A lone tryptophan stands out from the helical face of this target, a ferritin-like domain-containing protein from Thermomonosporaceae. Beside it lies a low patch of alanines and glycines, with several histidines on a neighbouring helix.

The target sequence was: MPRPSPDVAVLTGAMTAERGLIALYEAVLRTHSGLVGRLTPMLAHHREHLTVLGRHHLPGTEPLVPPAPVTPAAVPDKESEALDLLRDAESRAAAGRAEDVRLVAPGVAQLLASIGAGEAWHAALLGAER

The starting design, a three-helix minibinder of 68 residues, was: NTFSLEEFVKFFEKMLKESDGDVKEFKKAVKAFIKAVKKELKSEGDSEDSKEIIELLDKLEKKVDKLN

Computed backbone of the complex, before any changes:
Amino acid sequence: MPRPSPDVAVLTGAMTAERGLIALYEAVLRTHSGLVGRLTPMLAHHREHLTVLGRHHLPGTEPLVPPAPVTPAAVPDKESEALDLLRDAESRAAAGRAEDVRLVAPGVAQLLASIGAGEAWHAALLGAER
Amino acid sequence: NTFSLEEFVKFFEKMLKESDGDVKEFKKAVKAFIKAVKKELKSEGDSEDSKEIIELLDKLEKKVDKLN
């Protein structure tokens, strides 16, 4: 079995993180449908992140079967606690992108930094309106 | 397709408009993140790749500063 390059391994991890965030946003929206207006733009942003990451992952190869989703936390019944859950997830994802930047080639690093900046902004938005 | 910084900035503009977000708080959050990434890069020492990444992050920050 061939080993992925270091950039491919980092991109795979970033895609897994984005899939985890997408799944968590979808779970929160199933529980708290009143948040649809607030969360839909952020969810769409994560879907775009995943698309862009996929373009860089292994150009010219067939898409990989998605790995099993990260085990999601239970969605709290209180809306404010569900927003805290999302904010914490976004903060952890942004930190992961910042750590990844030094592990990849500069073009990939710029992509990861751009995604991480978006995740940090999402965390700020989620923390401001509880 | 190669990721374009201009495409990402346009996505941020859309997100700000749709979220009714405060542009000053957006700039603050992005700048704080970029500062954290630069700190990570400088802890690795002085490599040619780190210099190039810092230059690319400066370009991102510059475009973010121009958002209204």

Every structure here, and every gain, loss or tie, was computed rather than measured.

In the starting model, binder helix 1 ran past target H45, E48 and H49 toward that tryptophan, W121. Helix 2 stretched from W121 across the alanine patch to target R102, and helix 3 rested on target P106 and Q110. Each candidate was made from the best design so far, the reference, and compared with it.

Checked in silico, F33L looked like a large downgrade and was dropped. The binder's F33 ring had covered target A94, A98, A113, G116, A117 and A120, whereas the leucine variant could not be placed reliably. Such small residues leave a shallow floor, which a broad ring probably fills better than a shorter, branched side chain.

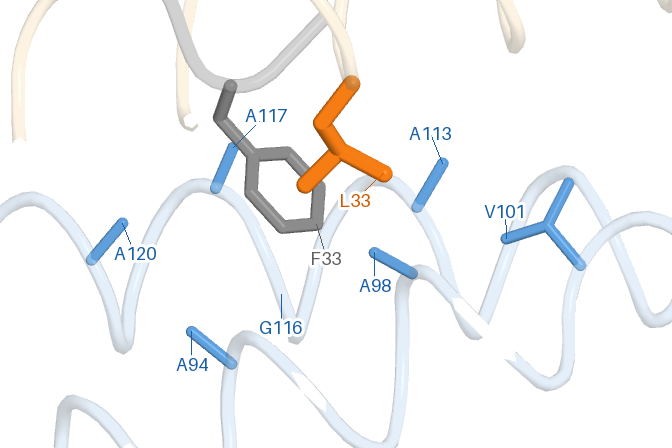
F33L among target A94, A98, A113 and A117, with the old side chain gray, the new one orange and target residues blue. Throughout, dashed lines are the polar contacts of just the one model drawn; the text counts only contacts that most of the models share.

Per the model, L5H+F11L probably lowered affinity for the target. Binder L5 had only grazed target Q110 and S114, while F11 lay against target H45 and E48. Losing that ring may have mattered, but the variant's binding mode was uncertain and neither mutation was tested alone.

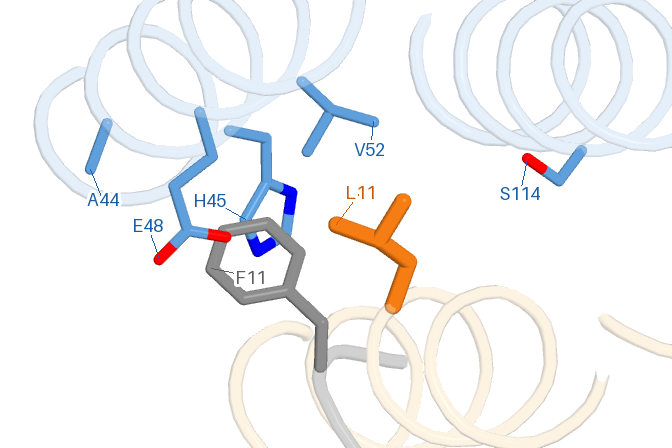
F11L beside target H45, E48 and V52.

The G21S variant's predicted affinity sank below the reference. In a binder loop, serine turned glycine's glancing contact with target W121 into real packing, and binder L5 gained target Q110. These contacts do not explain the loss; perhaps the turn needed glycine's backbone freedom.

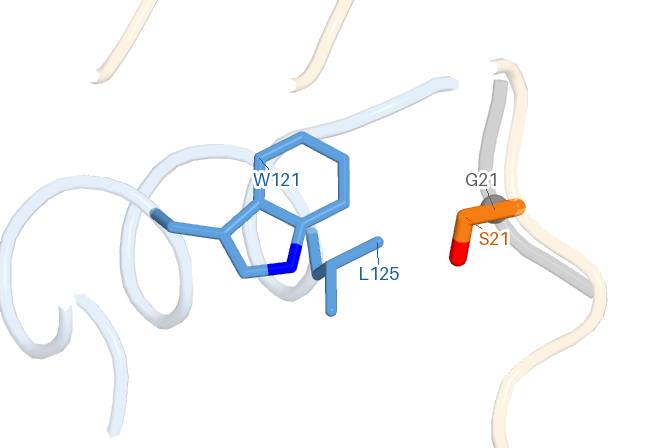
G21S near target W121 and L125.

On computation, M15G+E18I came out as a downgrade. In binder helix 1, M15 had lain against target H45, W121 and H122, and E18 against target P41. No dependable arrangement emerged for the variant. Glycine removes a side chain and tends to loosen a helix, a plausible cost, though E18I may have contributed.

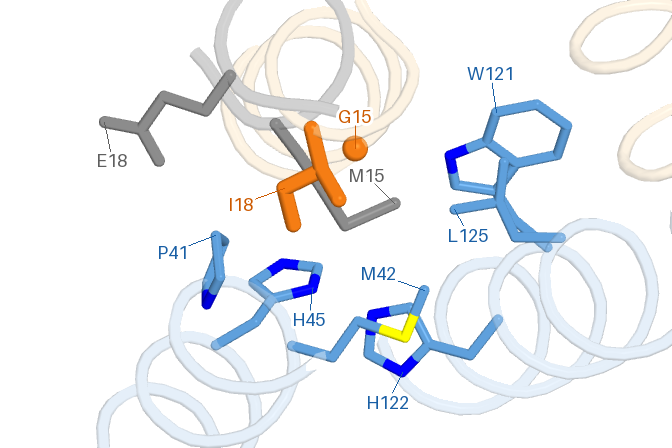
M15G and E18I with target P41, H45, W121 and H122.

According to the model, F8L probably boosted affinity greatly, and it became the reference. In helix 1, F8 had faced target H49, S114 and I115; leucine settled against Q110 and L111 instead. Binder K14 replaced F11 against target E48, and binder S19 reached target W121. The smaller side chain seems to have let the whole helix seat differently.

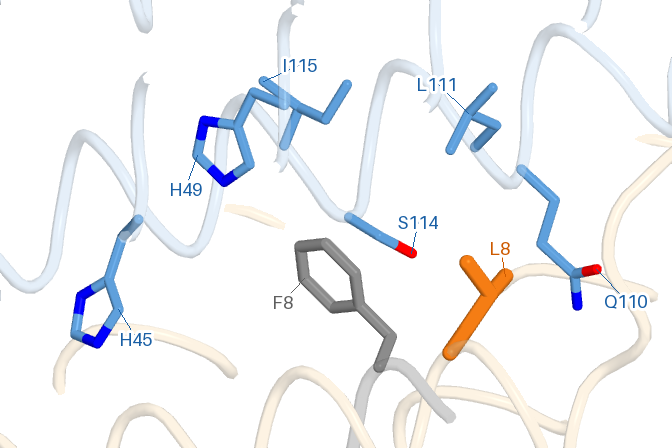
F8L with target H49, Q110, L111, S114 and I115.

The computed affinity of F12H+I53V fell far below the new reference. Binder H12 hydrogen-bonded to target S114 but gave up phenylalanine's contact with A117, while in helix 3 valine no longer reached target V101. Binder L8 also lost target L111, and L56 lost target P106 and its backbone hydrogen bond with Q110. The new polar bond apparently could not repay these losses.

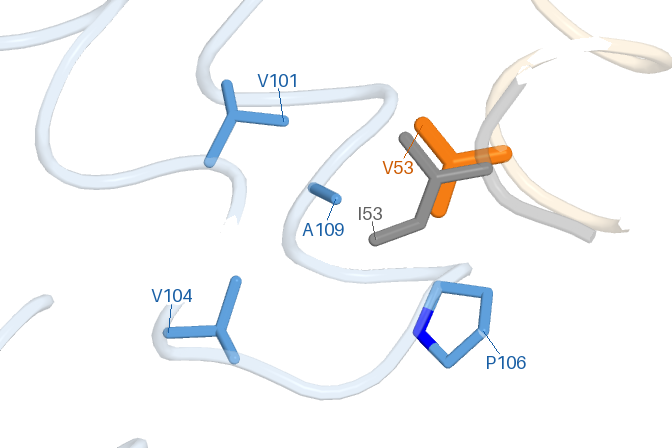
I53V facing target V101, P106 and A109.

In silico, M15Q looked like a step down. The binder's methionine had spanned target H45, G118 and W121, but glutamine kept only H45, and binder L60 left target S114. An amide of similar length was probably a poorer match for the glycine and the tryptophan ring.

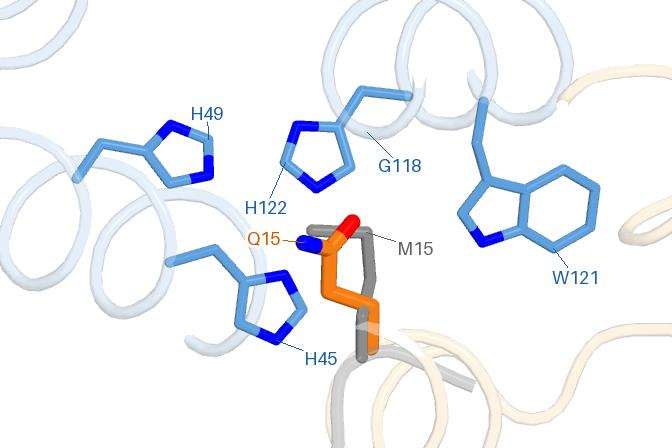
M15Q beside target H45, G118 and W121.

The model suggested that T2D left affinity about unchanged, so the reference stood. Near the binder's N terminus, threonine had merely brushed target H56, G107 and V108, and aspartate made no lasting contact. There was apparently little to lose.

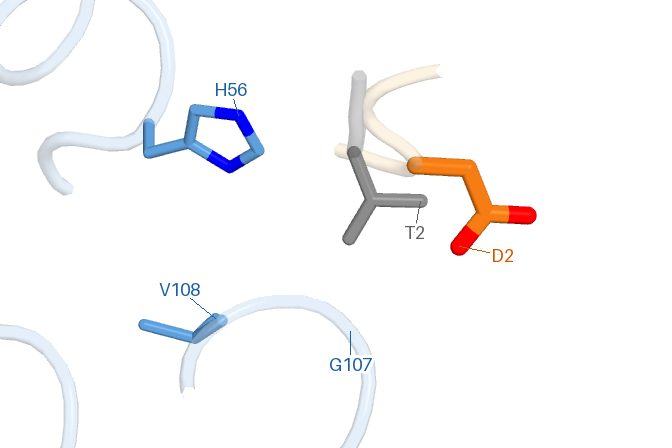
T2D near target H56, G107 and V108.

The A29G variant's affinity was predicted to drop far below the reference. Binder A29, in helix 2, had set its methyl against target W121, and without it the complex was poorly defined. Both that close fit and alanine's preference for helices could account for the loss.

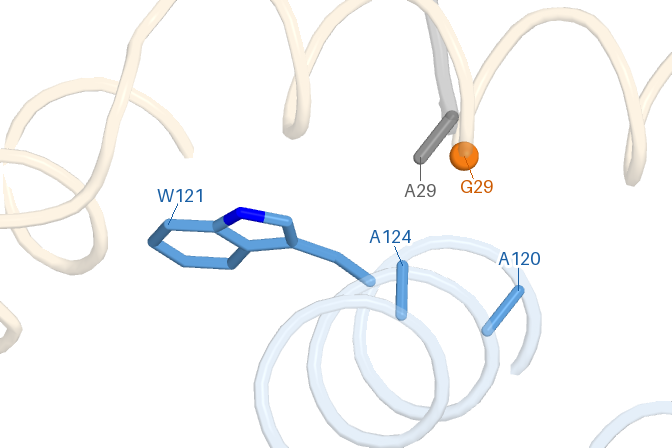
A29G opposite target A120, W121 and A124.

Assessed computationally, L57M+L60F was a large downgrade. In helix 3, M57 packed against target A113, which leucine had only skimmed, and position 60 moved from target S114 to A117. Elsewhere, binder F3, L8 and K14 lost target V52, L111 and E48, respectively, and binder E40 approached the like-charged target E99. The added bulk may have levered the binder out of position.

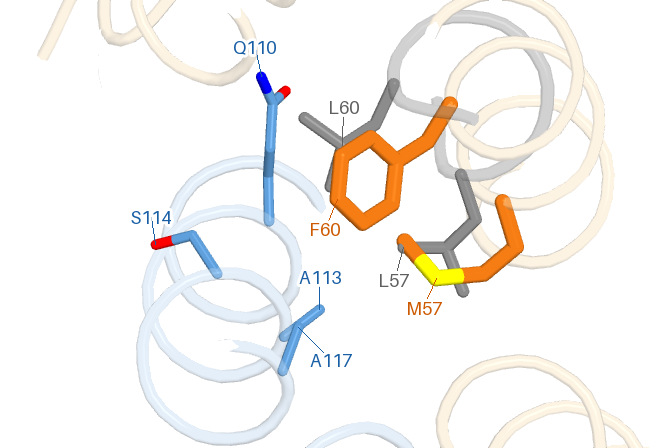
L57M and L60F with target Q110, A113, S114 and A117.

Per the model, E18K probably cut affinity sharply. In the reference, binder E18 hydrogen-bonded to target H45; the lysine variant found no convincing placement. Replacing a carboxylate acceptor with a longer, positive donor would be expected to disrupt that pairing.

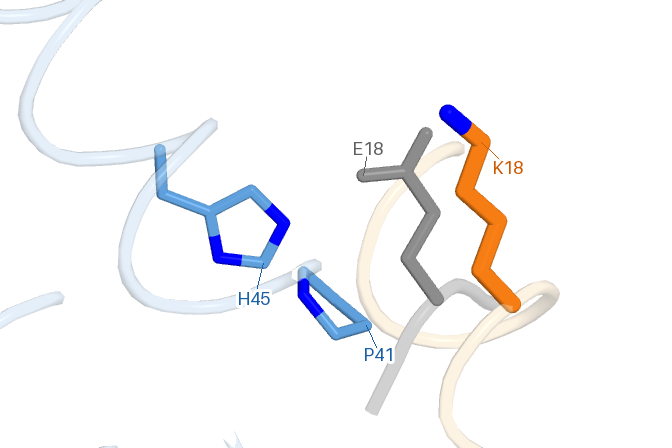
E18K, laid onto the earlier design's pose, near target P41 and H45.

The predicted affinity of F3Y+L56R rose above the reference, and both mutations were carried forward. In the binder's N-terminal loop, tyrosine kept the ring contacts with target V52 and H56 and added a hydrogen bond to R55. In helix 3, arginine preserved leucine's contacts with target P106 and Q110, backbone hydrogen bond included, and added G107. Binder T2 also gained target V108. Each mutation extended an existing fit, so either could have been responsible.

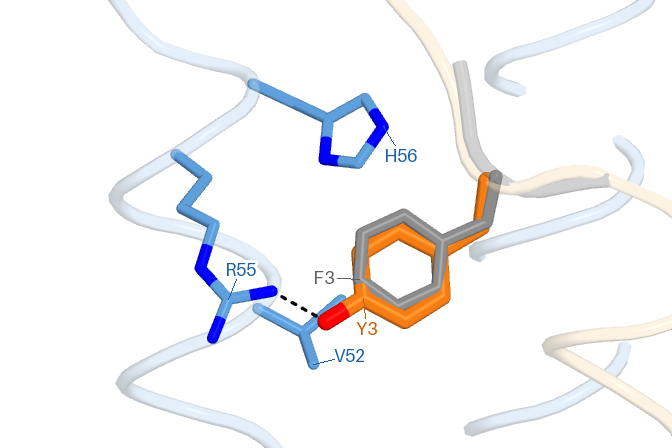
F3Y with target V52, R55 and H56.

Checked in silico, L8F+F33E looked much worse and gave no trustworthy complex. Binder L8 had been resting on target Q110, L111 and S114, and F33 on the alanine patch. The pair undid an earlier gain and offered a carboxylate to a nonpolar floor, both likely penalties.

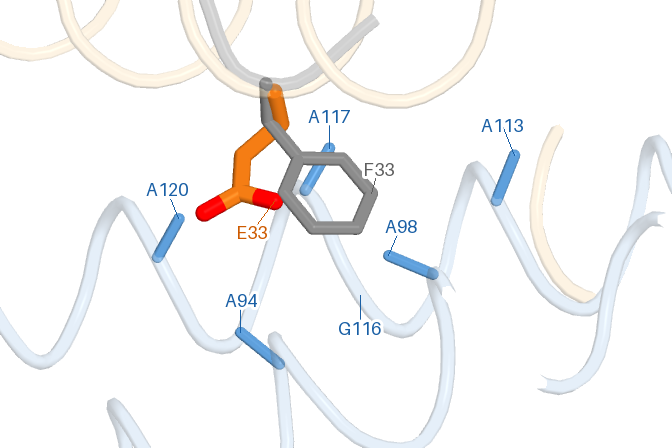
F33E, laid onto the earlier design's pose, among target A94, A98, A113 and A117.

The model indicated that S19T+F33Y probably raised affinity, making this the reference. Binder Y33 retained all of phenylalanine's packing and hydrogen-bonded to the backbone of target A94 and A98, a natural partner where the side chains offer no polar groups. Binder T19 kept serine's hydrogen bond to target W121, while its packing shifted from W121 to L125. The two contributions were not separated.

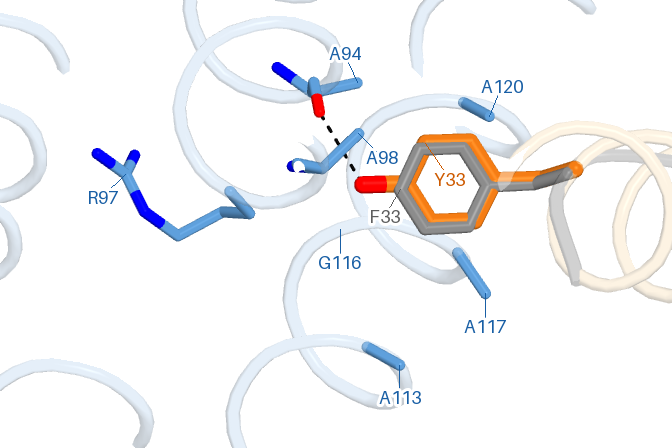
F33Y with target A94, A98, A113, G116, A117 and A120.

The D22G variant's modelled affinity stayed level with the reference, and it was not kept. This binder loop position hardly met target W121 with either residue, consistent with a place at the interface's margin.

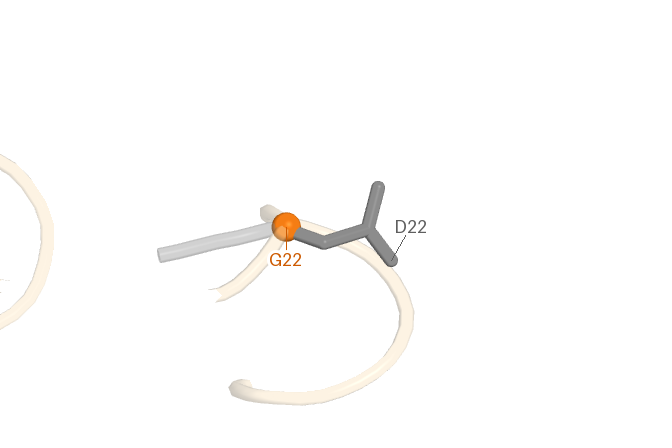
D22G, with no target residue close enough to be drawn.

By computation, L8K+F11M looked like a wash and was set aside. Binder K8 kept leucine's contacts with target Q110, L111 and S114 and hydrogen-bonded to Q110, while position 11 traded target E48 and H49 for V52. Binder Y3 gained a backbone hydrogen bond with target H56 and L60 reached target Q110, but R56 lost target G107. Lysine's aliphatic stem may have stood in for leucine.

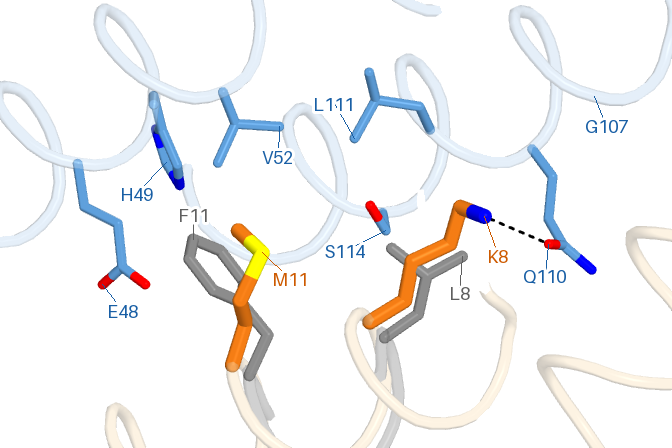
L8K and F11M with target E48, H49, V52, Q110 and L111.

According to the model, F26N+Y33L probably weakened binding greatly. In helix 2, F26 had leaned on target W121, and Y33 had both covered and hydrogen-bonded to the alanine patch. With both rings gone, the binder's position was unresolved. The result echoed F33L, though F26N may have added to it.

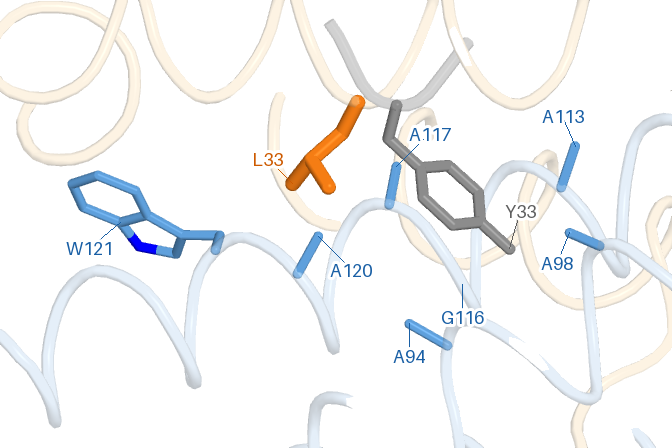
Y33L, laid onto the earlier design's pose, with target A94, A98, A117 and W121.

The expected affinity of F26L+I53V sank far below the reference. Binder L26 still touched target W121, but V53 again fell short of target V101. Binder K14 lost its salt bridge to target E48, and T19 its hydrogen bond to target W121. Both candidates carrying I53V fared badly, casting suspicion on the shorter side chain without isolating it.

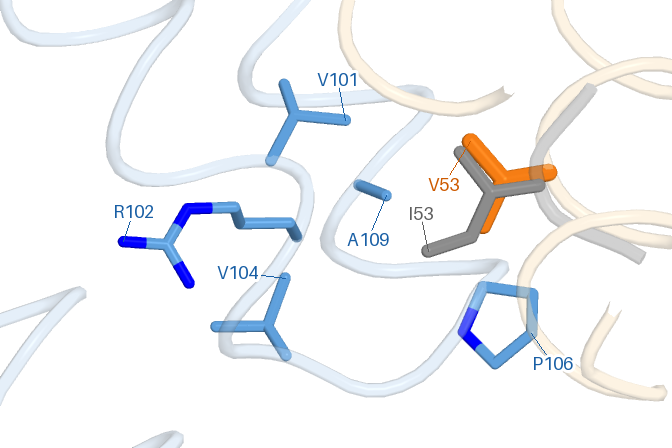
I53V beside target V101, P106 and A109.

In silico, M15K+E44Q looked like an even trade, leaving the reference unchanged. Binder K15 kept target H45 and G118, lost W121, and gained packing and a hydrogen bond with H49. Binder Q44 still lay against target R102, without the salt bridge, while T2 and L8 lost target G107 and S114, respectively. The new histidine contact may have offset these losses.

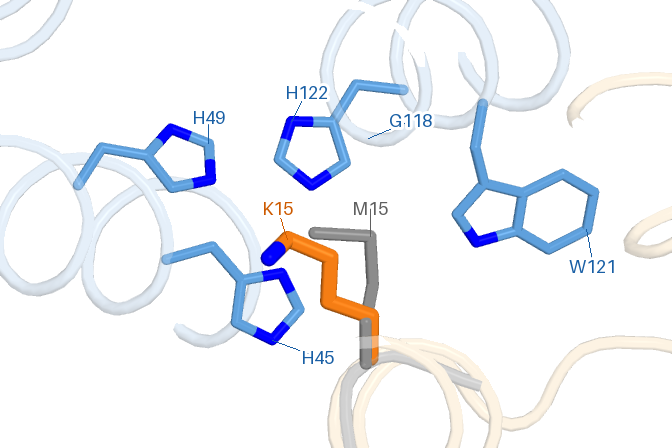
M15K with target H45, H49, G118 and W121.

The best design overall carried F3Y+F8L+S19T+F33Y+L56R and was predicted to bind far better than the start: NTYSLEELVKFFEKMLKETDGDVKEFKKAVKAYIKAVKKELKSEGDSEDSKEIIERLDKLEKKVDKLN

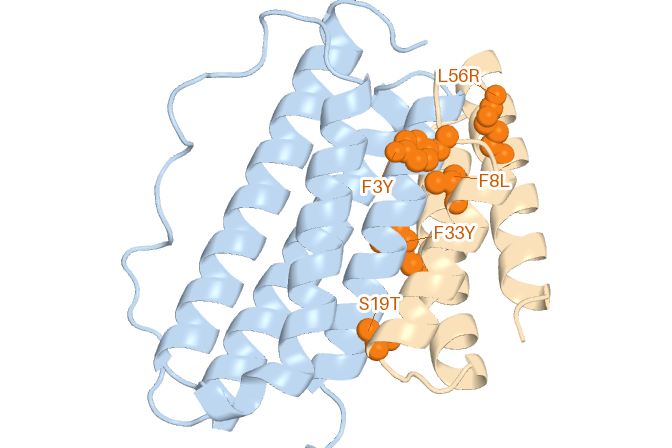
The whole final complex, with the target pale blue, the binder pale orange and side chains that differ from the start as orange spheres.

Taken together, the predictions favored an aromatic ring at binder position 33 over the target's alanine patch, with tyrosine also able to reach the backbone. Around target W121 they favored binder A29 and M15, accompanied by F26 and a hydroxyl at 19, with glycine in the turn at 21. Binder helix 1 did better with leucine than phenylalanine at 8, and with glutamate than lysine at 18, opposite target H45. Lysine was tolerated at binder 8 and 15, each alongside another mutation.

On the evidence of paired mutations only, the predictions also favored binder F12 against target A117, I53 reaching target V101, Y3 beside target R55, and R56 along target P106 to Q110. They argued against leucine or a negative charge at binder 33, glycine at helical contact positions, glutamine at 15, and combined extra bulk at 57 and 60. New hydrogen bonds accompanied predicted gains where the side chain also kept its existing packing.